# Design review: a helical minibinder against a Bacteroidota membrane-binding protein

## The starting interface

The target is a membrane-binding protein from Bacteroidota, possibly a single domain of it. The binder has 84 residues.

Target: MTKIVLVIFSFLFIYQLSYSQIVAPVTLPDGWHKVQIQPGVYYDGEILEGRIEGKGIMIWADSSSYSGKWKTNMRHGKGTMKWKNGNTYMGKFKNDEMTKGTYLFANGDKYFGKYEDDKFHGKGKIFKKDGSVEVGVWEHGKKIE

Starting design: MSKKDEAIKAIEEYLEEIKDDPDKADLVAAAEEFLAFLKAGDAPDLILMIFSSAKNVREGVIKYLKSEARRKRQERDALELYKQ

Structure prediction before any mutation:
């Protein structure tokens, strides 16, 4: 093994040890932290008064991720959520709920509009992967106009 | 009673309250998964995280379960409802 390989392994090992400790946010001082907060759940972002608050990235054990604003341990404000199945939401959250933005399906289709109870709601647009656009009004995730 | 044991008891009691409500199936699934996780191992730092913004074990556990269920539902429901 060359010295370069040994140094890289040492950094990777130290990095893994830093992430092997689970740290509750309530124990952290205000500021930016890079920590494991649950088994396989990682947070890289701001902590305020022992809470996930401000800007940050969370990666869950199922590989889903959120990058954006947080308030009181909840997704709140502008953010991007990516799920394991390849779906993505880009837009606003309020207390973990999607409110307005673009939902990109893994198949390439997109919805842009408002959400109620995390379902498509009100005026919106579906952009199909074939290039066609469907304009309508949604209620409980179903097009009614 | 340990914080883990308190969390397990709170989840079991909550599960009994919601298990027959079809509108809470996602929450039931999240509760069953977390209960199995807690019974399989020791997770004291996770229990502290549950309390970070809660007044008691039950409130903290319910908030955690609701957050987990919502994250999973946001993946599933939009796709299922959108299908042609």
């Amino acid at each position: 093994m060359t010295k370069i390989v040994l140094v890289i392994f040492s950094f990777l090992f130290i990095y893994q040890l830093s992430y092997s400790q689970i740290v509750a946010p309530v124990t952290l001082p205000d500021g930016w932290h890079k920590v494991q907060i649950q088994p396989g759940v990682y947070y890289d972002g701001e902590i305020l008064e022992g809470r996930i608050e401000g800007k940050g990235i969370m990666i869950w054990a199922d590989s889903s991720s959120y990058s954006g604003k947080w308030k009181t341990n909840m997704r709140h404000g502008k953010g991007t959520m990516k799920w394991k199945n390849g779906n993505t939401y880009m837009g606003k959250f309020k207390n973990d709920e999607m409110t307005k933005g673009t939902y990109l399906f893994a198949n390439g289709d997109k919805y842009f509009g408002k959400y109620e109870d995390d379902k498509f709601h009100g005026k919106g647009k579906i952009f199909k992967k074939d290039g066609s656009v469907e304009v309508g009004v949604w209620e409980h995730g179903k097009k009614i106009e | 009673m340990s914080k883990k044991d308190e969390a397990i008891k709170a989840i079991e009691e909550y599960l009994e309250e919601i298990k027959d409500d079809p509108d809470k199936a996602d929450l039931v699934a999240a509760a069953e998964e977390f209960l199995a996780f807690l019974k399989a191992g020791d997770a004291p730092d996770l229990i502290l995280m549950i309390f970070s913004s809660a007044k008691n074990v039950r409130e903290g556990v319910i908030k955690y379960l609701k957050s987990e269920a919502r994250r999973k539902r946001q993946e599933r429901d939009a796709l299922e409802l959108y299908k042609q």

Nothing here has been made or assayed; all structures and binding effects are computed.

Binder helix 4 lies across the target's strands and adjoining loops. Its Arg70 and Arg71 form salt bridges, Gln74 and Glu75 combine hydrogen bonds with packing on target Trp83, and Ala78 and Tyr82 rest on target Phe105. Helix 3 and Phe37 of helix 2 meet a second patch, around target Pro25, Val26, Gln38, Pro39 and Asn73.

Each variant is built on and compared with the template, the best design up to that point.

## The middle of helix 4 and the helix 2 contact

Q74L replaces a glutamine that packs on target Trp83, Met98 and Asp118 and hydrogen-bonds to Arg75, Asp118 and the Asp96 backbone. The substitution is predicted to be unfavorable for binding and is dropped. Leucine keeps the packing but not the hydrogen bonds, and the pose shifts. The site appears to need polar partners as well as bulk.

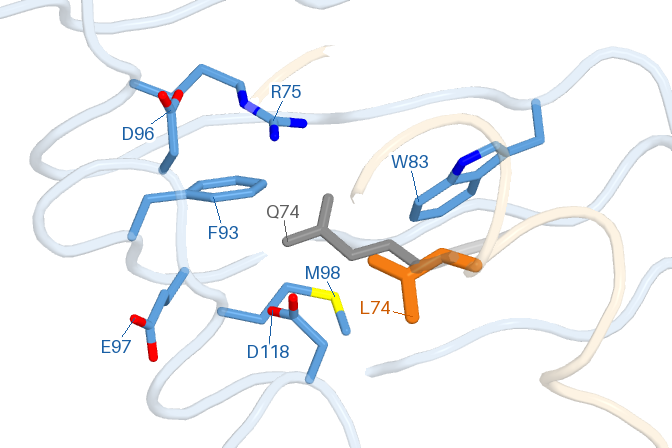
Q74L near target Arg75, Trp83, Met98 and Asp118, with the old side chain in gray, the new one in orange and target residues in blue. Throughout, dashed lines are the polar contacts of just the one model drawn; some don't hold up in repeat predictions, and the text doesn't count them.

S67I/Q74K changes the same glutamine along with Ser67, which only grazes target Asp96. Predicted engagement of the target wanes sharply, and the template stands. No reliable pose emerges. Lysine cannot accept hydrogen bonds as the amide can and may be repelled by target Arg75, though the isoleucine could also contribute.

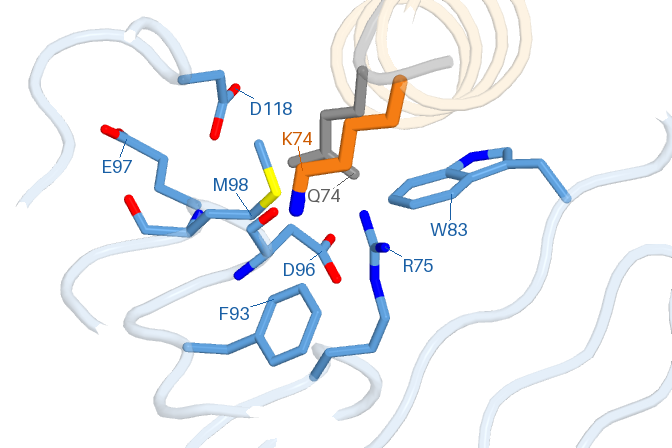
Q74K, with the variant laid onto the earlier pose, near target Arg75, Asp96 and Asp118.

F37I shrinks the helix 2 side chain that rests on target Pro39. In this variant the modelled interaction is strengthened, and it becomes the template. Isoleucine only brushes target Gln38, and binder Ser53 loses its hydrogen bond to target Asn73, so the contacts do not explain the gain.

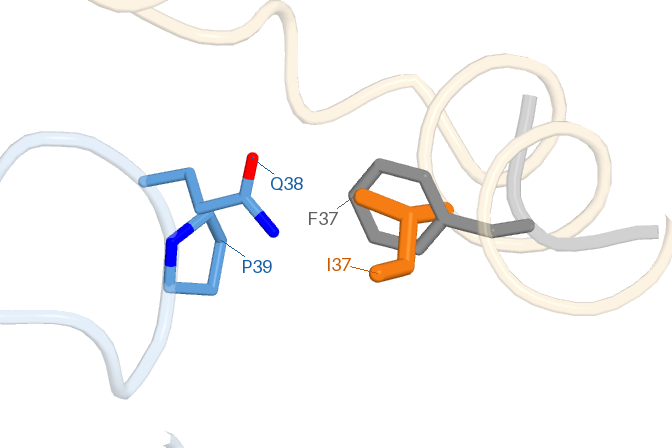
F37I beside target Gln38 and Pro39.

R71F/E75F replaces two charged residues. Arg71 pairs with target Asp62, hydrogen-bonds to Ser64 and packs on Trp60 and Met81; Glu75 packs on target Trp83 and hydrogen-bonds to Asn85 and the Lys84 backbone. The predicted effect is strongly detrimental, and the pair is discarded. The binder cannot be placed with confidence. Rigid rings probably cannot supply both packing and polar bonds, but the two substitutions cannot be judged separately.

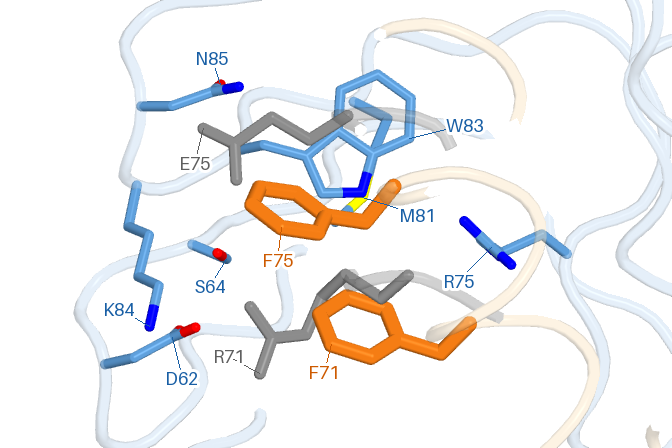
R71F/E75F near target Asp62, Ser64, Trp83, Lys84 and Asn85.

## The far end of helix 4

V57P/L81Y alters Val57, which has no lasting target contact, and Leu81, which lies against target Lys119 and Gly141. The pair is predicted to be neutral for binding and is not kept. Pro57 stays off the target, while Tyr81 packs on target Phe120 and Ile126 and hydrogen-bonds to Glu134. Binder Tyr82 loses Ile126, so the ring may simply trade one contact for another.

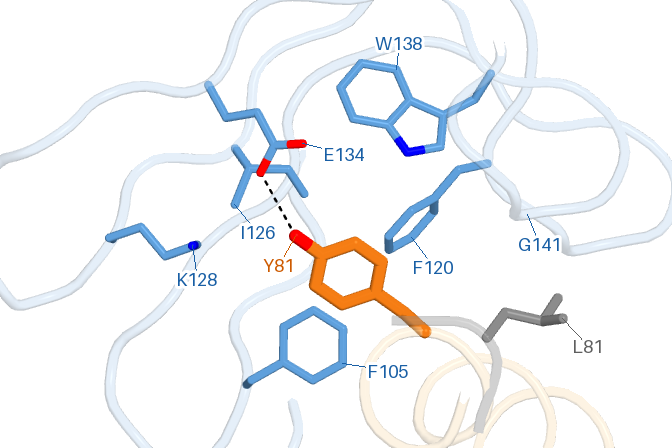
L81Y near target Phe120, Ile126, Glu134 and Gly141.

K55L/Y82M changes a loop lysine with no steady partner and a tyrosine that packs on target Phe105, Asp109 and Ile126 and hydrogen-bonds to Asp109. Modelled engagement persists essentially unchanged, and the template stays. Leu55 remains clear of the target. Methionine keeps the packing and adds target Phe120, suggesting that the tyrosine's hydrogen bond is dispensable.

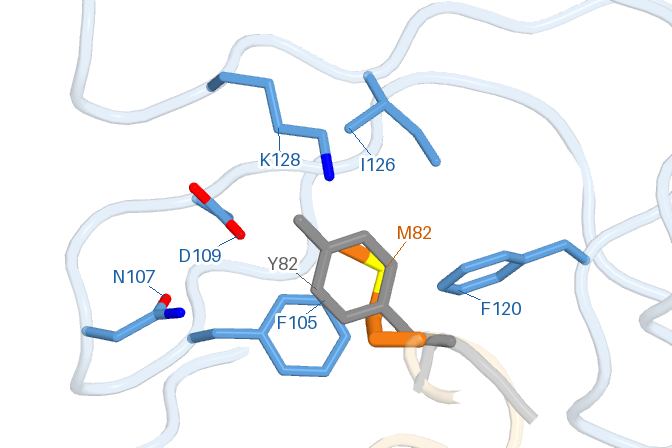
Y82M near target Phe105, Asp109, Phe120 and Ile126.

## Helix 3 and its target patch

M49V shortens a methionine that, in this template, packs on target Thr27. The predicted interaction is preserved, and the substitution is not adopted. Valine barely reaches target Val26 and Thr27, so the methionine's contact seems to contribute little in this pose.

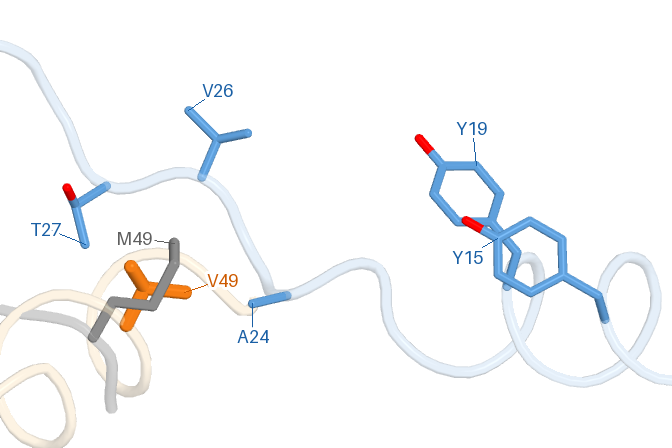
M49V beside target Val26 and Thr27.

I47F enlarges a side chain lying on target Ile37. Its computed effect on binding is neutral, and isoleucine stays. The ring meets the same residue and finds no new partner, which may be why extra size brings nothing.

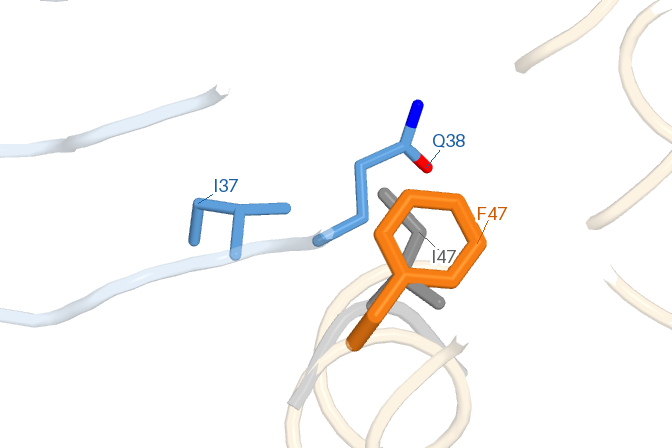
I47F beside target Ile37 and Gln38.

L46Y replaces a leucine now resting on target Val35. It is predicted to be neutral for binding and is not carried forward. Tyrosine keeps Val35 and also reaches target Leu28. This hydrophobic surface apparently accommodates a ring without rewarding it.

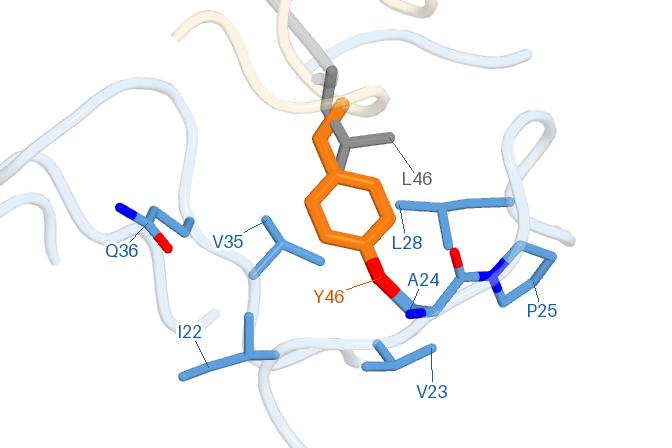
L46Y near target Leu28 and Val35.

## Helix 4 around target Trp60 and Phe105

K55E/R71A reverses the charge of the non-contacting loop lysine and truncates the arginine that meets target Trp60, Asp62, Ser64 and Met81. Predicted engagement wanes, and the variant is set aside. Alanine retains only the backbone hydrogen bond to target Trp83, and the pose shifts. Since Glu55 stays off the target, losing the arginine is the likelier cause.

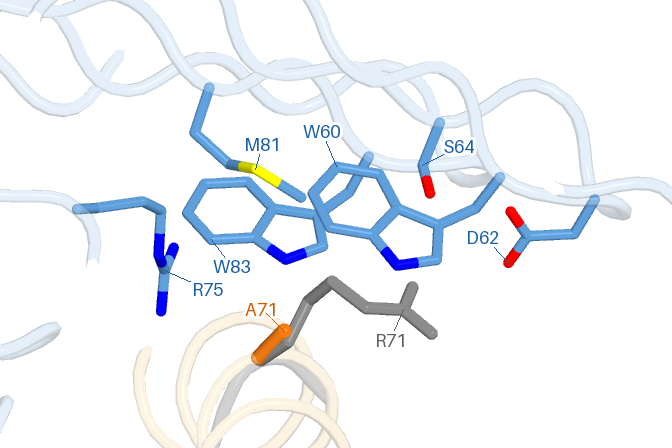
R71A near target Trp60, Asp62, Ser64, Met81 and Trp83.

Y64D replaces a tyrosine that hydrogen-bonds to target Gln38. In this variant the predicted interaction is greatly weakened, so tyrosine stays. There is no dependable pose to inspect. Aspartate may be too short to reach Gln38, and the ring may also help support the binder's own fold.

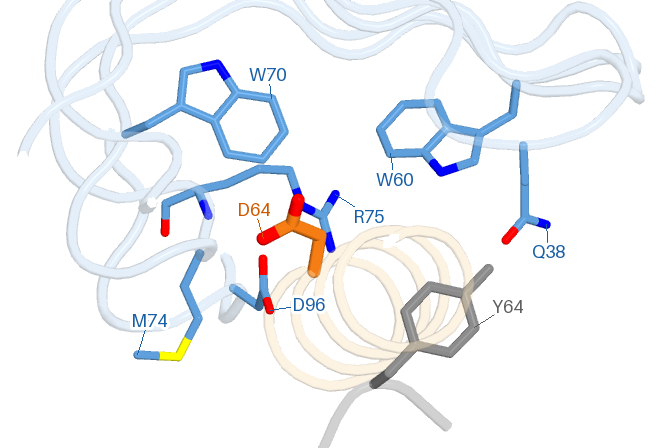
Y64D, with the variant laid onto the earlier pose, near target Gln38, Trp60 and Asp96.

E68Y changes a glutamate hydrogen-bonded to target Trp60. The modelled effect on binding is neutral, and the template is unchanged. Tyrosine finds no steady partner, while helix 3 gains packing on target Gly50, Arg51 and Asn73. The lost bond may be minor or offset by those gains.

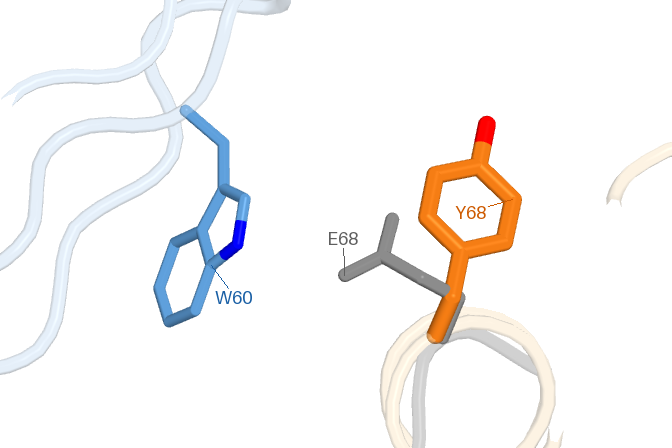
E68Y beside target Trp60.

Y82E puts a charge in place of the ring that meets target Phe105, Asp109 and Ile126. It is predicted to be neutral for binding and is not retained. Glutamate still packs on Phe105 and hydrogen-bonds to target Asn107, and helix 3 picks up contacts. As with methionine, the result suggests a permissive position.

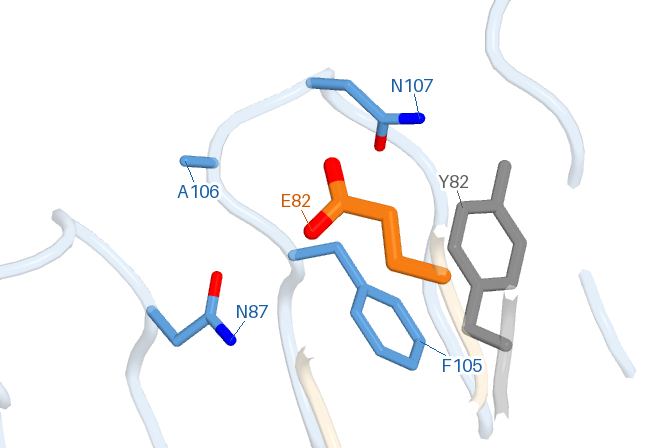
Y82E, with the old binder laid onto the new pose, near target Phe105 and Asn107.

## Helix 3 near target Ile37, and its helix 4 partners

D45V replaces an aspartate that makes only glancing contact with target Ile37. Predicted engagement intensifies, and this becomes the template, carrying F37I with it. Valine packs on Ile37, and the pose shifts so that binder Ala43, Leu46 and Leu48 gain packing on target Gln38, Ile37 and Leu28, respectively. Removing a charge beside a hydrophobic surface probably lets helix 3 settle against it.

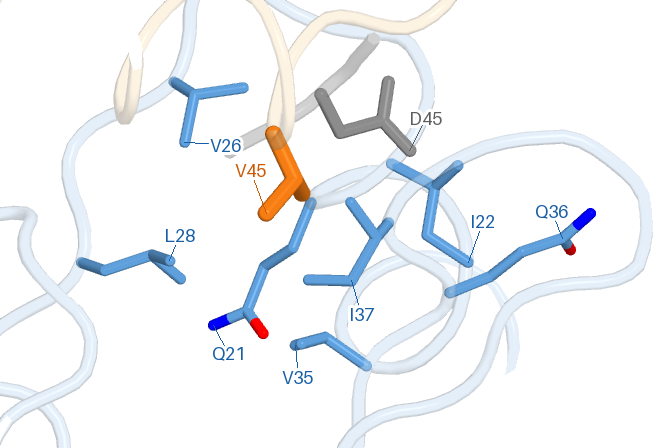
D45V, with the old binder laid onto the new pose, near target Leu28, Val35 and Ile37.

L48Q/L79D makes two leucines polar: Leu48 packs on target Val26, Leu28 and Gly50, while Leu79 skims target Asn87 and Phe105. The modelled interaction is strengthened, and both substitutions enter the template. Gln48 packs on target Thr27, Leu28 and Gly50 and hydrogen-bonds to the Leu28 backbone; Asp79 hydrogen-bonds to target Asn85 and Asn87. Each plausibly satisfies polar groups that leucine cannot, but neither can be credited alone.

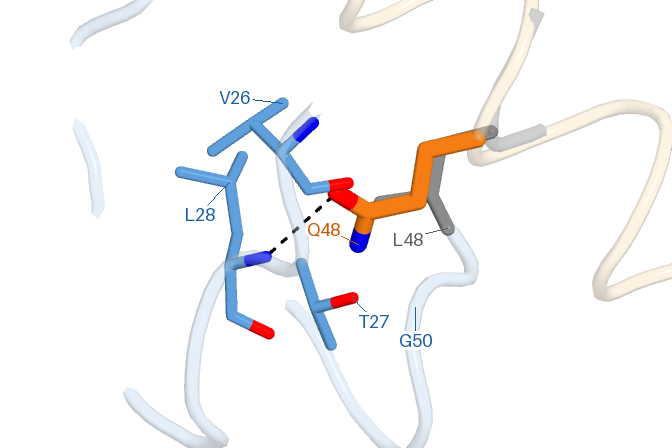
L48Q near target Val26, Thr27, Leu28 and Gly50.

V57P/A78M combines the proline away from the interface with a larger replacement for Ala78, which sits on target Tyr103 and Phe105. The predicted effect on binding is neutral, and neither is kept. Methionine extends to target Tyr115 and Phe120, while binder Arg70 loses its packing on target Asp118. The added contacts may be offset by that loss.

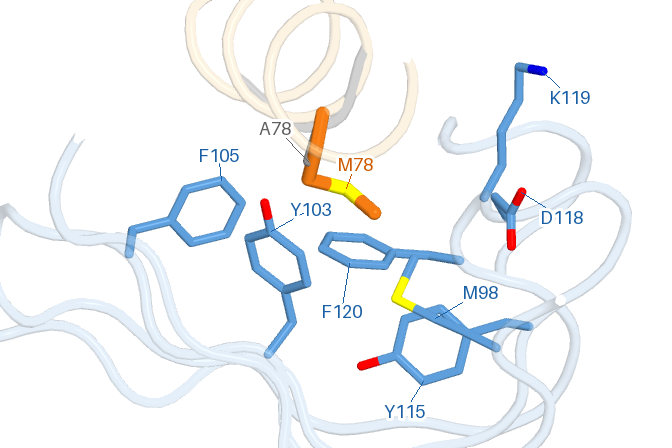
A78M among target Tyr103, Phe105, Tyr115 and Phe120.

M49A/R71M truncates Met49, now packed on target Ile37, Ile52 and Asn73, and replaces the arginine paired with target Asp62. The combination is predicted to be unfavorable for binding and is dropped. Ala49 keeps only a backbone hydrogen bond to Asn73. Met71 still packs on target Trp60 and Met81 but loses the bonds to Asp62 and Ser64. The result fits a need for arginine's charged tip, though the lost packing at position 49 could also account for it.

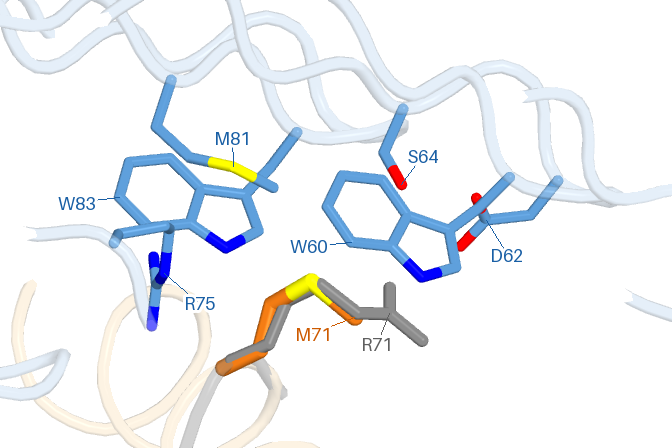
R71M near target Trp60, Asp62, Ser64 and Met81.

L46K replaces a leucine that now packs on target Ile37 and Gln38 and shares a backbone hydrogen bond with Ile37. Predicted engagement wanes steeply, and leucine stays. Lysine packs on target Val35 and Ile37, but the backbone bond disappears, the pose shifts, and binder Ala43, Val45 and Gln48 lose contacts. Since tyrosine is tolerated in an earlier template, the likely problem is charge against a hydrophobic strand.

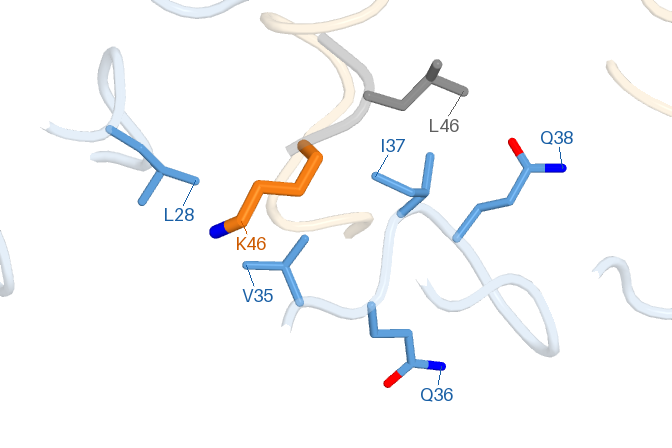
L46K near target Val35, Ile37 and Gln38.

## The whole interface

The best design is F37I/D45V/L48Q/L79D. It is predicted to bind far better than the starting design, and its interface is modelled with confidence.

Final design: MSKKDEAIKAIEEYLEEIKDDPDKADLVAAAEEFLAILKAGDAPVLIQMIFSSAKNVREGVIKYLKSEARRKRQERDADELYKQ

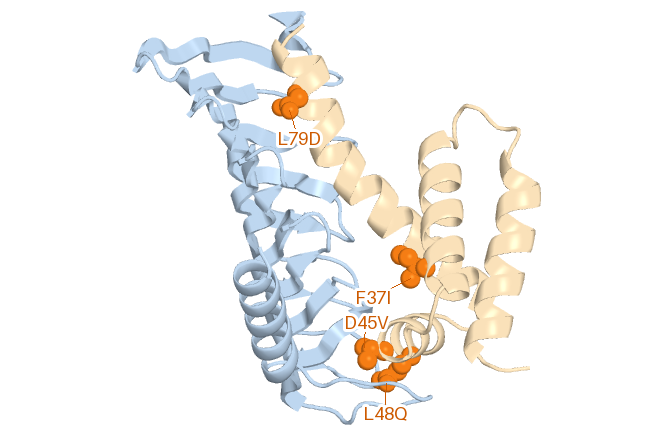
The final complex, with the target in pale blue, the binder in pale orange and side chains that differ from the start as orange spheres.

The predictions favor a helix 4 that combines packing with polar bonds. The clearest cases are Gln74, bonding to target Arg75 and Asp118 beside Trp83, and Tyr64, reaching target Gln38. Arg71, paired with target Asp62, also looks important, although it is only ever changed alongside another residue. Binder Arg70 and Glu75 hold their polar contacts in the final model but are not examined individually.

On helix 3, the models favor uncharged, hydrophobic side chains at positions 45 and 46, against target Leu28 and Ile37. Gln48 and Asp79 are favored as a pair, offering hydrogen bonds to the target's Leu28 backbone and to Asn85 and Asn87, respectively. Isoleucine is preferred to phenylalanine at binder position 37, for reasons that remain unclear.

Binder positions 47, 68, 78, 81 and 82 tolerate the replacements tried, with no predicted gain from added bulk. The predictions argue against charge at positions 45 and 46, aspartate at 64, and hydrophobic replacements that strip the polar groups from 71 or 74.